Client: The target is acylphosphatase from Lactobacillaceae: MQSINLKVTGTVQGVGFRFSTLQLARKFNLTGFVANESDGSVYIEAQGAEADLEQFATAIKHSPSPFARINQVTINQQPNQPFTNFDIR

The starting nanobody, numbered sequentially along its chain, is: QVQLQESGGGLVAAGGSLRLSCAASGNTRNIYEMGWYRQAPGKERELVASIVTLGFTIYADSVKGRFTISRDNAKNTVYLAMASLKPEDTAVYYCAADEFDLKRGITYFGPDYAYWGQGTQVTVSS

Co-folded model of the target and the binder:
């Protein structure tokens, strides 16, 4: 069980990115959340098996939404969180 | 250093099939993702398909249902089976590979990959 956070910059708000991220997280049985940030980025916390997180991060890197344009994805490990589902915030 | 060698390109009639191969050699221990990009004249390089070590795949919408990516991890080789080819599939196809390690903080810039092949031409005649 690992937990990571991702900050995604680019044209990522208002383009279905959070919804696509939710679908991806459910596919990989991850818990956590995805949120729009005031600086225009999307912030994600995701928790689950290491292999599922690697696949999730790879899919985010290639953009889960056809309307989004990714400039940068920054990924860091974090302490495990008491997540029970995956939400859009 | 990792080197990527593509093969299998060529000329084919519309509706036909081709199979591309890409073998990785050198220090391949940390290669996690391998895939194919293509570039037609005057256009930007675009993702075609990619696959990770555990089998998760990503396809461009324009090739879904027609192209299949697969991987032999023991040989560090990725394959692209292309069926129902169309003239708009004409491009130089590039193999790409990337490393991934969640234990290190990682920053990606767009669809950049650490390693690229030299490309193989696919031409689909009408």
């Amino acid at each position: 069980m690992q937990s990571i956070n991702l900050k995604v910059t680019g044209t990522v708000q208002g383009v279905g990115f959070r919804f696509s991220t939710l679908q991806l997280a459910r596919k990989f049985n991850l818990t956590g959340f995805v949120a729009n940030e005031s600086d225009g980025s999307v912030y994600i916390e995701a928790q689950g098996a290491e292999a599922d997180l690697e696949q999730f991060a790879t899919a985010i890197k290639h953009s889960p939404s056809p309307f989004a344009r990714i400039n940068q994805v920054t990924i860091n490990q974090q302490p495990n969180q008491p997540f029970t589902n995956f939400d859009i915030r | 250093q990792v080197q990527l060698q593509e093969s299998g390109g060529g000329l084919v009639a519309a509706g036909g099939s081709l199979r591309l191969s890409c073998a990785a050699s050198g220090n391949t221990r940390n290669i996690y993702e391998m895939g194919w990009y293509r570039q037609a004249p005057g256009k930007e390089r675009e993702l075609v398909a990619s696959i990770v070590t555990l089998g998760f795949t990503i396809y461009a919408d324009s090739v879904k249902g027609r192209f299949t990516i697969s991987r032999d991890n023991a040989k560090n080789t990725v394959y692209l089976a292309m069926a129902s080819l169309k003239p708009e599939d004409t491009a130089v196809y590039y193999c790409a590979a990337d490393e991934f390690d969640l234990k290190r903080g990682i920053t990606y810039f767009g669809p950049d990959y650490a390693y690229w092949g030299q490309g193989t031409q696919v031409t689909v005649s009408s």

Consultant: All structures and binding effects here come from computation, with nothing measured in an experiment.

Client: What does L54→E + G105→E do to the nanobody?

Consultant: The pair is predicted to boost binding and becomes the baseline. In CDR3, glutamate 105 lies against target T74 and N76, where glycine offered almost nothing. In CDR2, position 54 trades contact with target A51 for Q55 and puts a negative charge near the target's own E54. The added CDR3 contact may outweigh that repulsion, though the substitutions aren't separated.

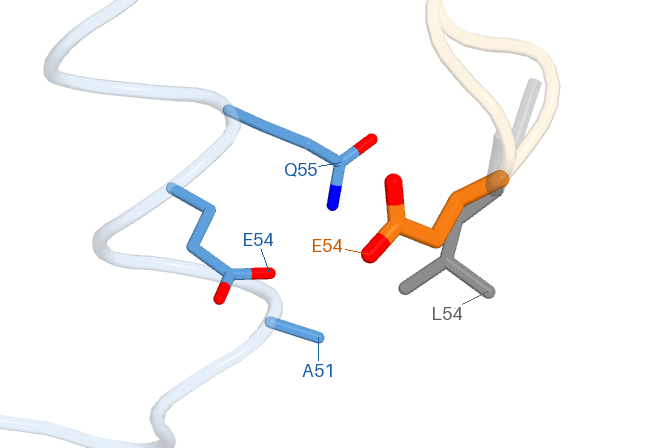
L54→E beside target A51, E54 and Q55, with the old side chain gray, the new one orange and target residues blue. The close-ups each come from a single predicted structure, whose polar contacts are dashed; some don't hold up in repeat predictions, and the text doesn't count them.

Client: What about F56→T + L102→K + I106→F?

Consultant: That design is predicted to bind far worse, so the baseline stays. Binder F56 in CDR2 normally covers target F28, Q55 and A59, while in CDR3, L102 touches target E54 and I106 forms a backbone hydrogen bond with target I75. The variant has no reliable placement, so its contacts can't explain the loss.

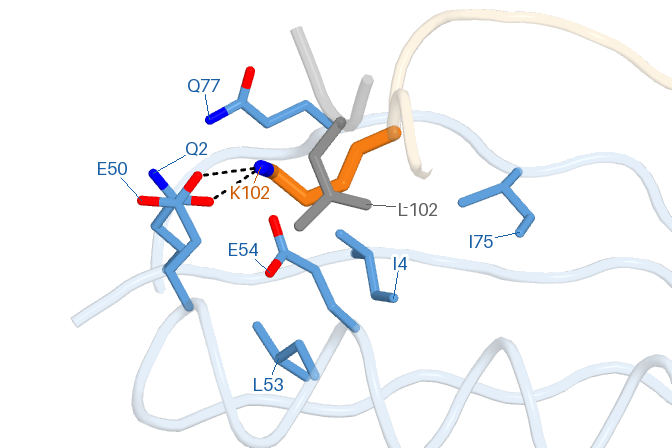
L102→K with target residues including E50, L53 and E54.

Client: And I58→T + R104→A + G110→F?

Consultant: These are predicted to diminish binding and are dropped. The threonine in CDR2 keeps target H62 but loses target T58, although binder S50 gains a hydrogen bond to H62. In CDR3, position 104 gives up only a faint contact, while phenylalanine 110 loses glycine's backbone hydrogen bond to target N71. A bulky residue may distort the backbone there.

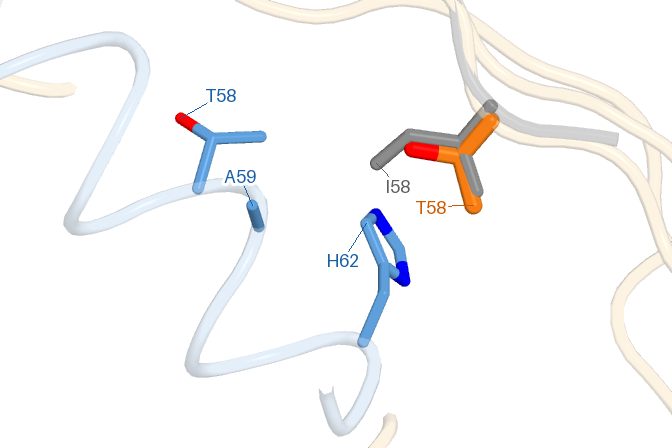
Binder I58→T near target T58, A59 and H62.

Client: How does F56→V + T107→S fare?

Consultant: It is predicted to bind much more weakly and is discarded. No trustworthy pose emerges. Both side chains shrink, one in CDR2 facing target F28 and the other in CDR3 facing target Q72. Replacing the F56 ring is common to both unplaced designs, which makes it a suspect without isolating it.

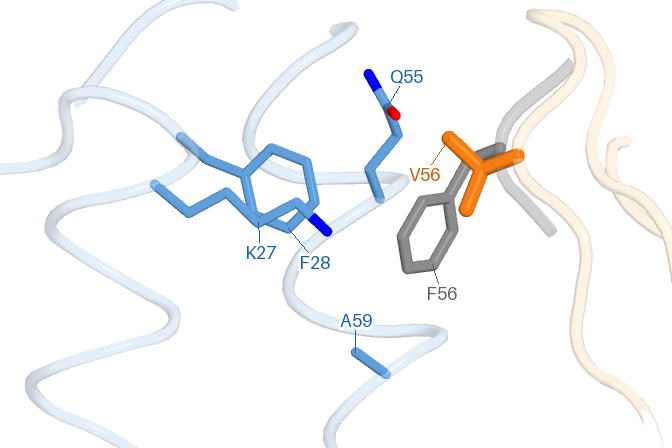
F56→V with target K27, F28, Q55 and A59.

Client: Suppose the step is T107→V + F109→R + D112→E, all in CDR3.

Consultant: This is predicted to boost binding greatly, and all three enter the baseline. Valine keeps the contact with target Q72, and arginine adds a hydrogen bond to it that phenylalanine cannot make. Position 112 stays clear of the target. Binder E105 also gains a hydrogen bond to target N76, I106 settles against target I75, and L102 shifts from target E54 to E50. Valine favors extended backbones, so the loop may fit the target's strand better, but the credit is shared.

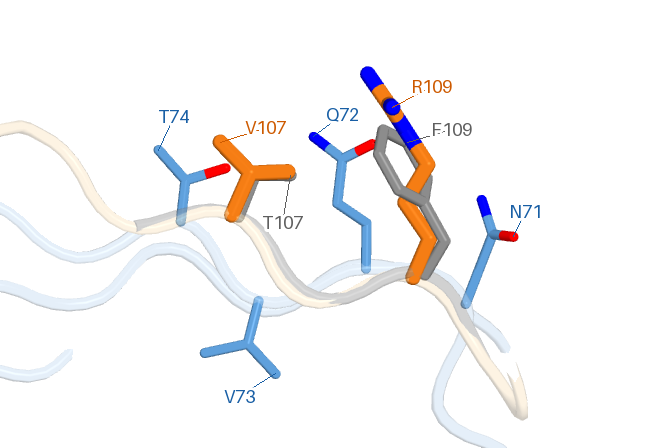
T107→V + F109→R along target N71, Q72, V73 and T74.

Client: What happens with binder E54→G alone?

Consultant: It is predicted to bind about equally well, so glutamate stays. Glycine gives up contact with target A51 and Q55 but also removes the like charge near target E54. Those effects may cancel, or this CDR2 side chain may simply matter little.

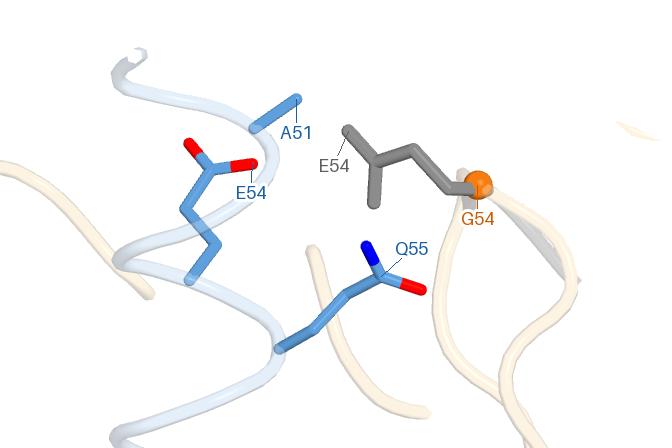
Binder E54→G opposite target A51, E54 and Q55.

Client: Take D98→W + Y108→G in CDR3.

Consultant: Together they are predicted to diminish binding sharply, and neither is kept. Tryptophan touches target K61 and H62 but cannot replace aspartate's salt bridge to K61. Glycine loses the tyrosine's packing against target K61, V73 and I75, along with the backbone hydrogen bond to V73. Either loss could be costly.

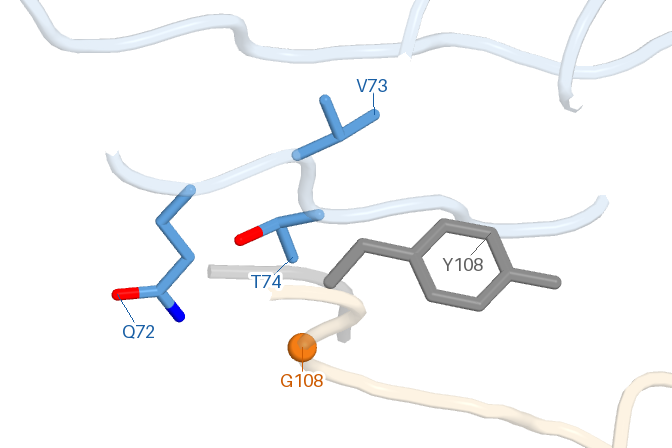
Y108→G with target Q72, V73 and T74, the old binder overlaid on the new pose.

Client: What comes of V52→H + F56→L + E105→V?

Consultant: The result is predicted to bind far worse, leaving the baseline in place. In CDR2, histidine leaves target T58 for E54 and Q55, and leucine hydrogen-bonds to Q55 through its backbone but no longer reaches target F28. Valine in CDR3 loses target T74 and the hydrogen bond to N76. Binder Y32 loses its contacts too, suggesting a wider disturbance along the target helix.

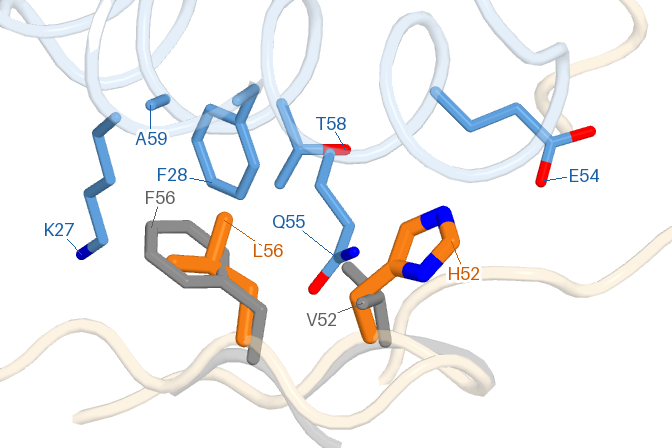
F56→L + V52→H near target F28, E54, Q55, T58 and A59.

Client: How about I106→T + Y108→N + R109→Q?

Consultant: That combination is predicted to bind much more weakly and is set aside. All three CDR3 residues now only graze the target. The backbone hydrogen bonds to target I75 and V73 disappear, as does the arginine's bond to Q72. Smaller polar side chains seem unable to hold this stretch against the strand.

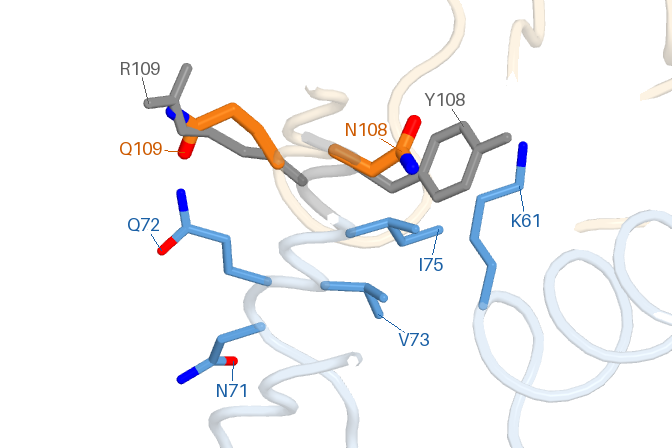
Y108→N + R109→Q with target K61, N71, Q72, V73 and I75.

Client: And E105→T by itself?

Consultant: Threonine is predicted to diminish binding, so glutamate remains. This CDR3 position still touches and hydrogen-bonds to target N76, but loses T74. The longer side chain probably helps by spanning both.

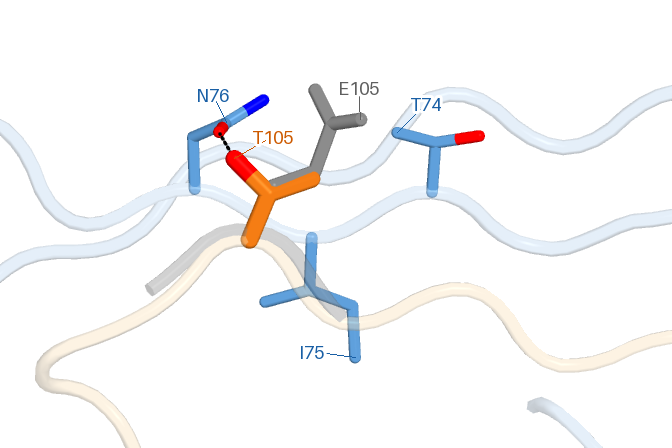
E105→T beside target T74, I75 and N76.

Client: What does F100→Y + Y108→R do in CDR3?

Consultant: The variant is predicted to bind far worse and isn't adopted. Tyrosine 100 touches target E54 and A57, as phenylalanine did. Arginine keeps the backbone bond to target V73 but loses side-chain contact with V73 and I75, and brings a positive charge close to target K61. Binder E105 and R109 also lose hydrogen bonds. Arginine looks the likelier cause, though it isn't isolated.

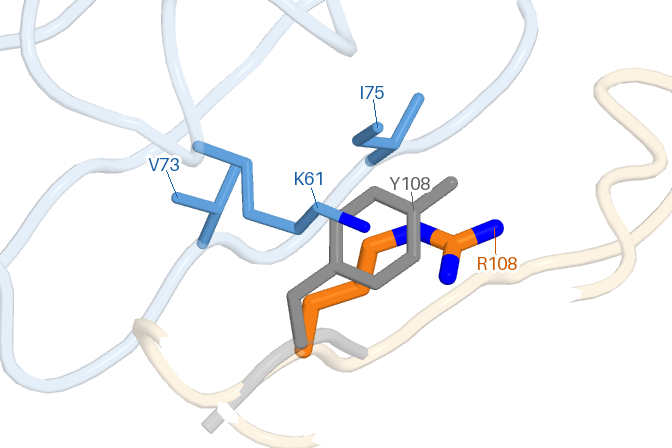
Y108→R near target K61, V73 and I75.

Client: What about Y108→V alone?

Consultant: With valine, the nanobody is predicted to bind more weakly, so tyrosine stays. Contact with target K61 and the backbone bond to V73 survive, but packing against V73 and I75 does not. Being hydrophobic is apparently insufficient without the ring's reach.

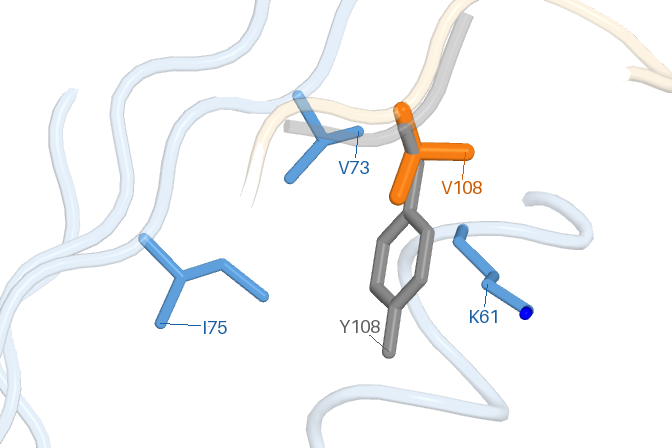
Y108→V with target K61, V73 and I75.

Client: And the single substitution D98→S?

Consultant: It is predicted to diminish binding severely and is rejected. The complex can no longer be placed with confidence. Serine is short and neutral, so it cannot form this CDR3 aspartate's salt bridge to target K61. I infer that the charge pair anchors the interface, which also fits the earlier tryptophan variant.

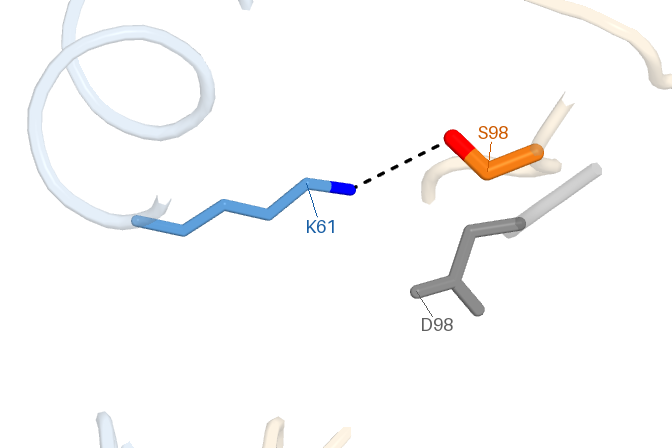
D98→S opposite target K61.

Client: Where does Y108→T lead?

Consultant: This one is predicted to bind worse, and the baseline holds. Like valine, threonine retains target K61 and the backbone bond to V73 while losing the packing against V73 and I75. Similar outcomes for these similarly shaped residues suggest that the missing bulk matters more than polarity.

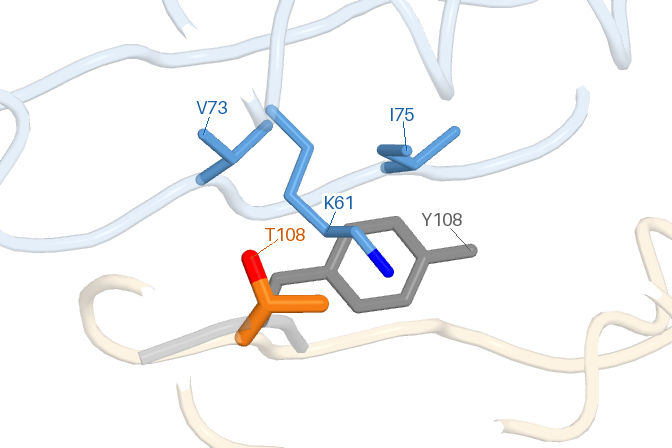
Y108→T beside target K61, V73 and I75.

Client: What does Y32→L do in CDR1?

Consultant: Leucine is predicted to make the nanobody bind much more tightly, giving a new baseline. It keeps contact with target E54 but loses tyrosine's hydrogen bond to the backbone of target Q55. Binder E54 now touches target E54, while binder I58 and L102 lose target T58 and E50, respectively. These contacts don't explain the gain; perhaps a smaller side chain sits more easily against the helix.

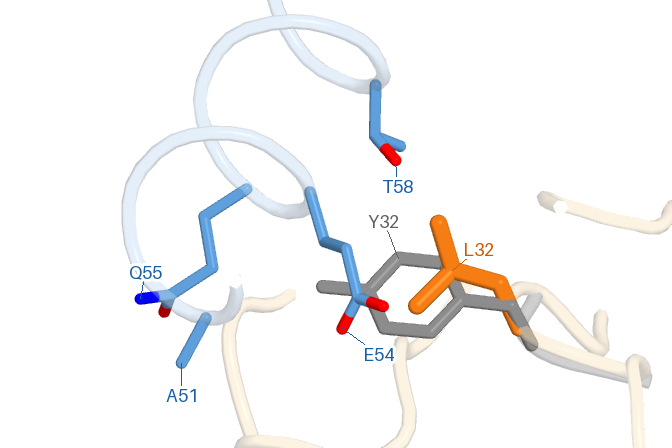
Y32→L with target A51, E54, Q55 and T58.

Client: Consider binder E54→D + G110→N + Y113→L.

Consultant: The set is predicted to diminish binding and isn't carried forward. Aspartate in CDR2 loses packing with target A51, E54 and Q55 while keeping the like charge. In CDR3, asparagine preserves the backbone bond to target N71 and adds a hydrogen bond to the backbone of target I70. Leucine, however, loses tyrosine's hydrogen bond to target H62 and scarcely reaches K61. The losses seem to outweigh the new bond.

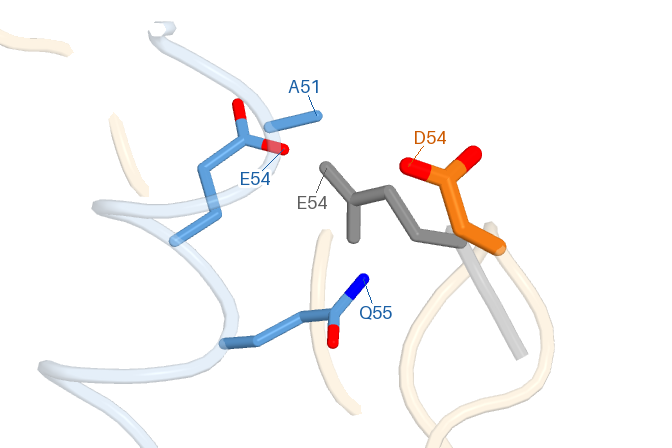
Binder E54→D near target A51, E54 and Q55.

Client: What is the effect of S50→P in CDR2?

Consultant: Proline is predicted to leave binding essentially unchanged, so serine stays. It rests against target H62, which serine only brushes, while binder E33 loses contact with target T58. The exchange may be roughly even.

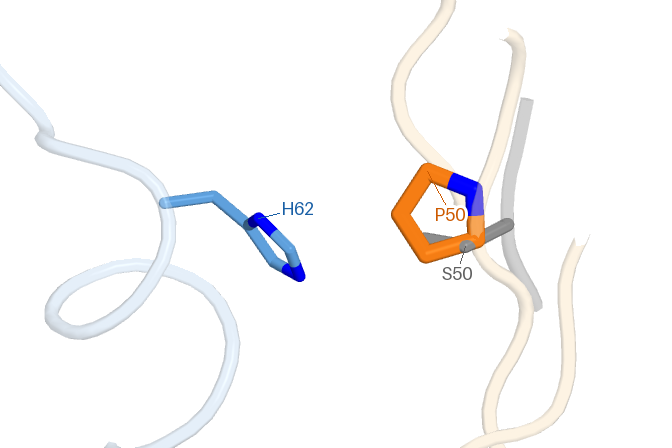
S50→P next to target H62.

Client: And F56→Y?

Consultant: Tyrosine is predicted to bind about as tightly, and phenylalanine is retained. Both CDR2 rings cover target F28, Q55 and A59, so the hydroxyl appears tolerated without adding anything.

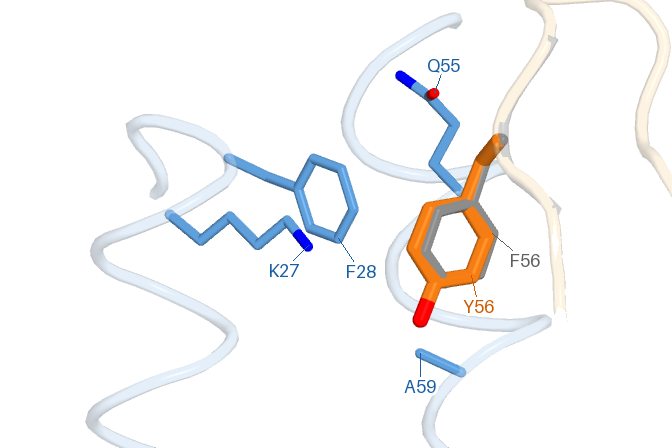
F56→Y with target K27, F28, Q55 and A59.

Client: Which design is best overall?

Consultant: The baseline carrying Y32→L + L54→E + G105→E + T107→V + F109→R + D112→E. It is predicted to bind far better than the start, with a confidently modelled interface.

Its sequence is: QVQLQESGGGLVAAGGSLRLSCAASGNTRNILEMGWYRQAPGKERELVASIVTEGFTIYADSVKGRFTISRDNAKNTVYLAMASLKPEDTAVYYCAADEFDLKREIVYRGPEYAYWGQGTQVTVSS

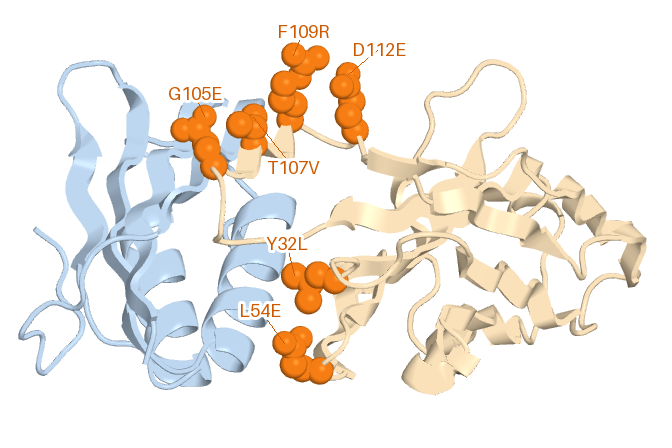
The final complex, with the target pale blue, the binder pale orange and side chains that differ from the start as orange spheres.

Client: So what does this target want from a binder?

Consultant: The predictions favor gripping a helix and a neighboring strand together. On the helix, target K61 wants an acidic partner at binder 98, backed by binder E33, while target H62 takes hydrogen bonds from binder E33 and Y113. Phenylalanine or tyrosine at binder 56 covers target F28, and leucine is preferred to tyrosine at 32.

Along the strand, they favor backbone hydrogen bonds from binder 106, 108 and 110 to target I75, V73 and N71. Tyrosine at 108 links the strand to K61 on the helix, and glutamate at 105 spans target T74 and N76. Binder V107 and R109 suit target Q72, although they improved the design only as part of a group. Binder 50 and 54 show some latitude.

The changes to avoid are neutralizing 98, shrinking 108 and shortening 105. Evidence from combined substitutions also argues against a positive charge beside target K61, a bulky ring at binder 110 and a nonaromatic residue at 56.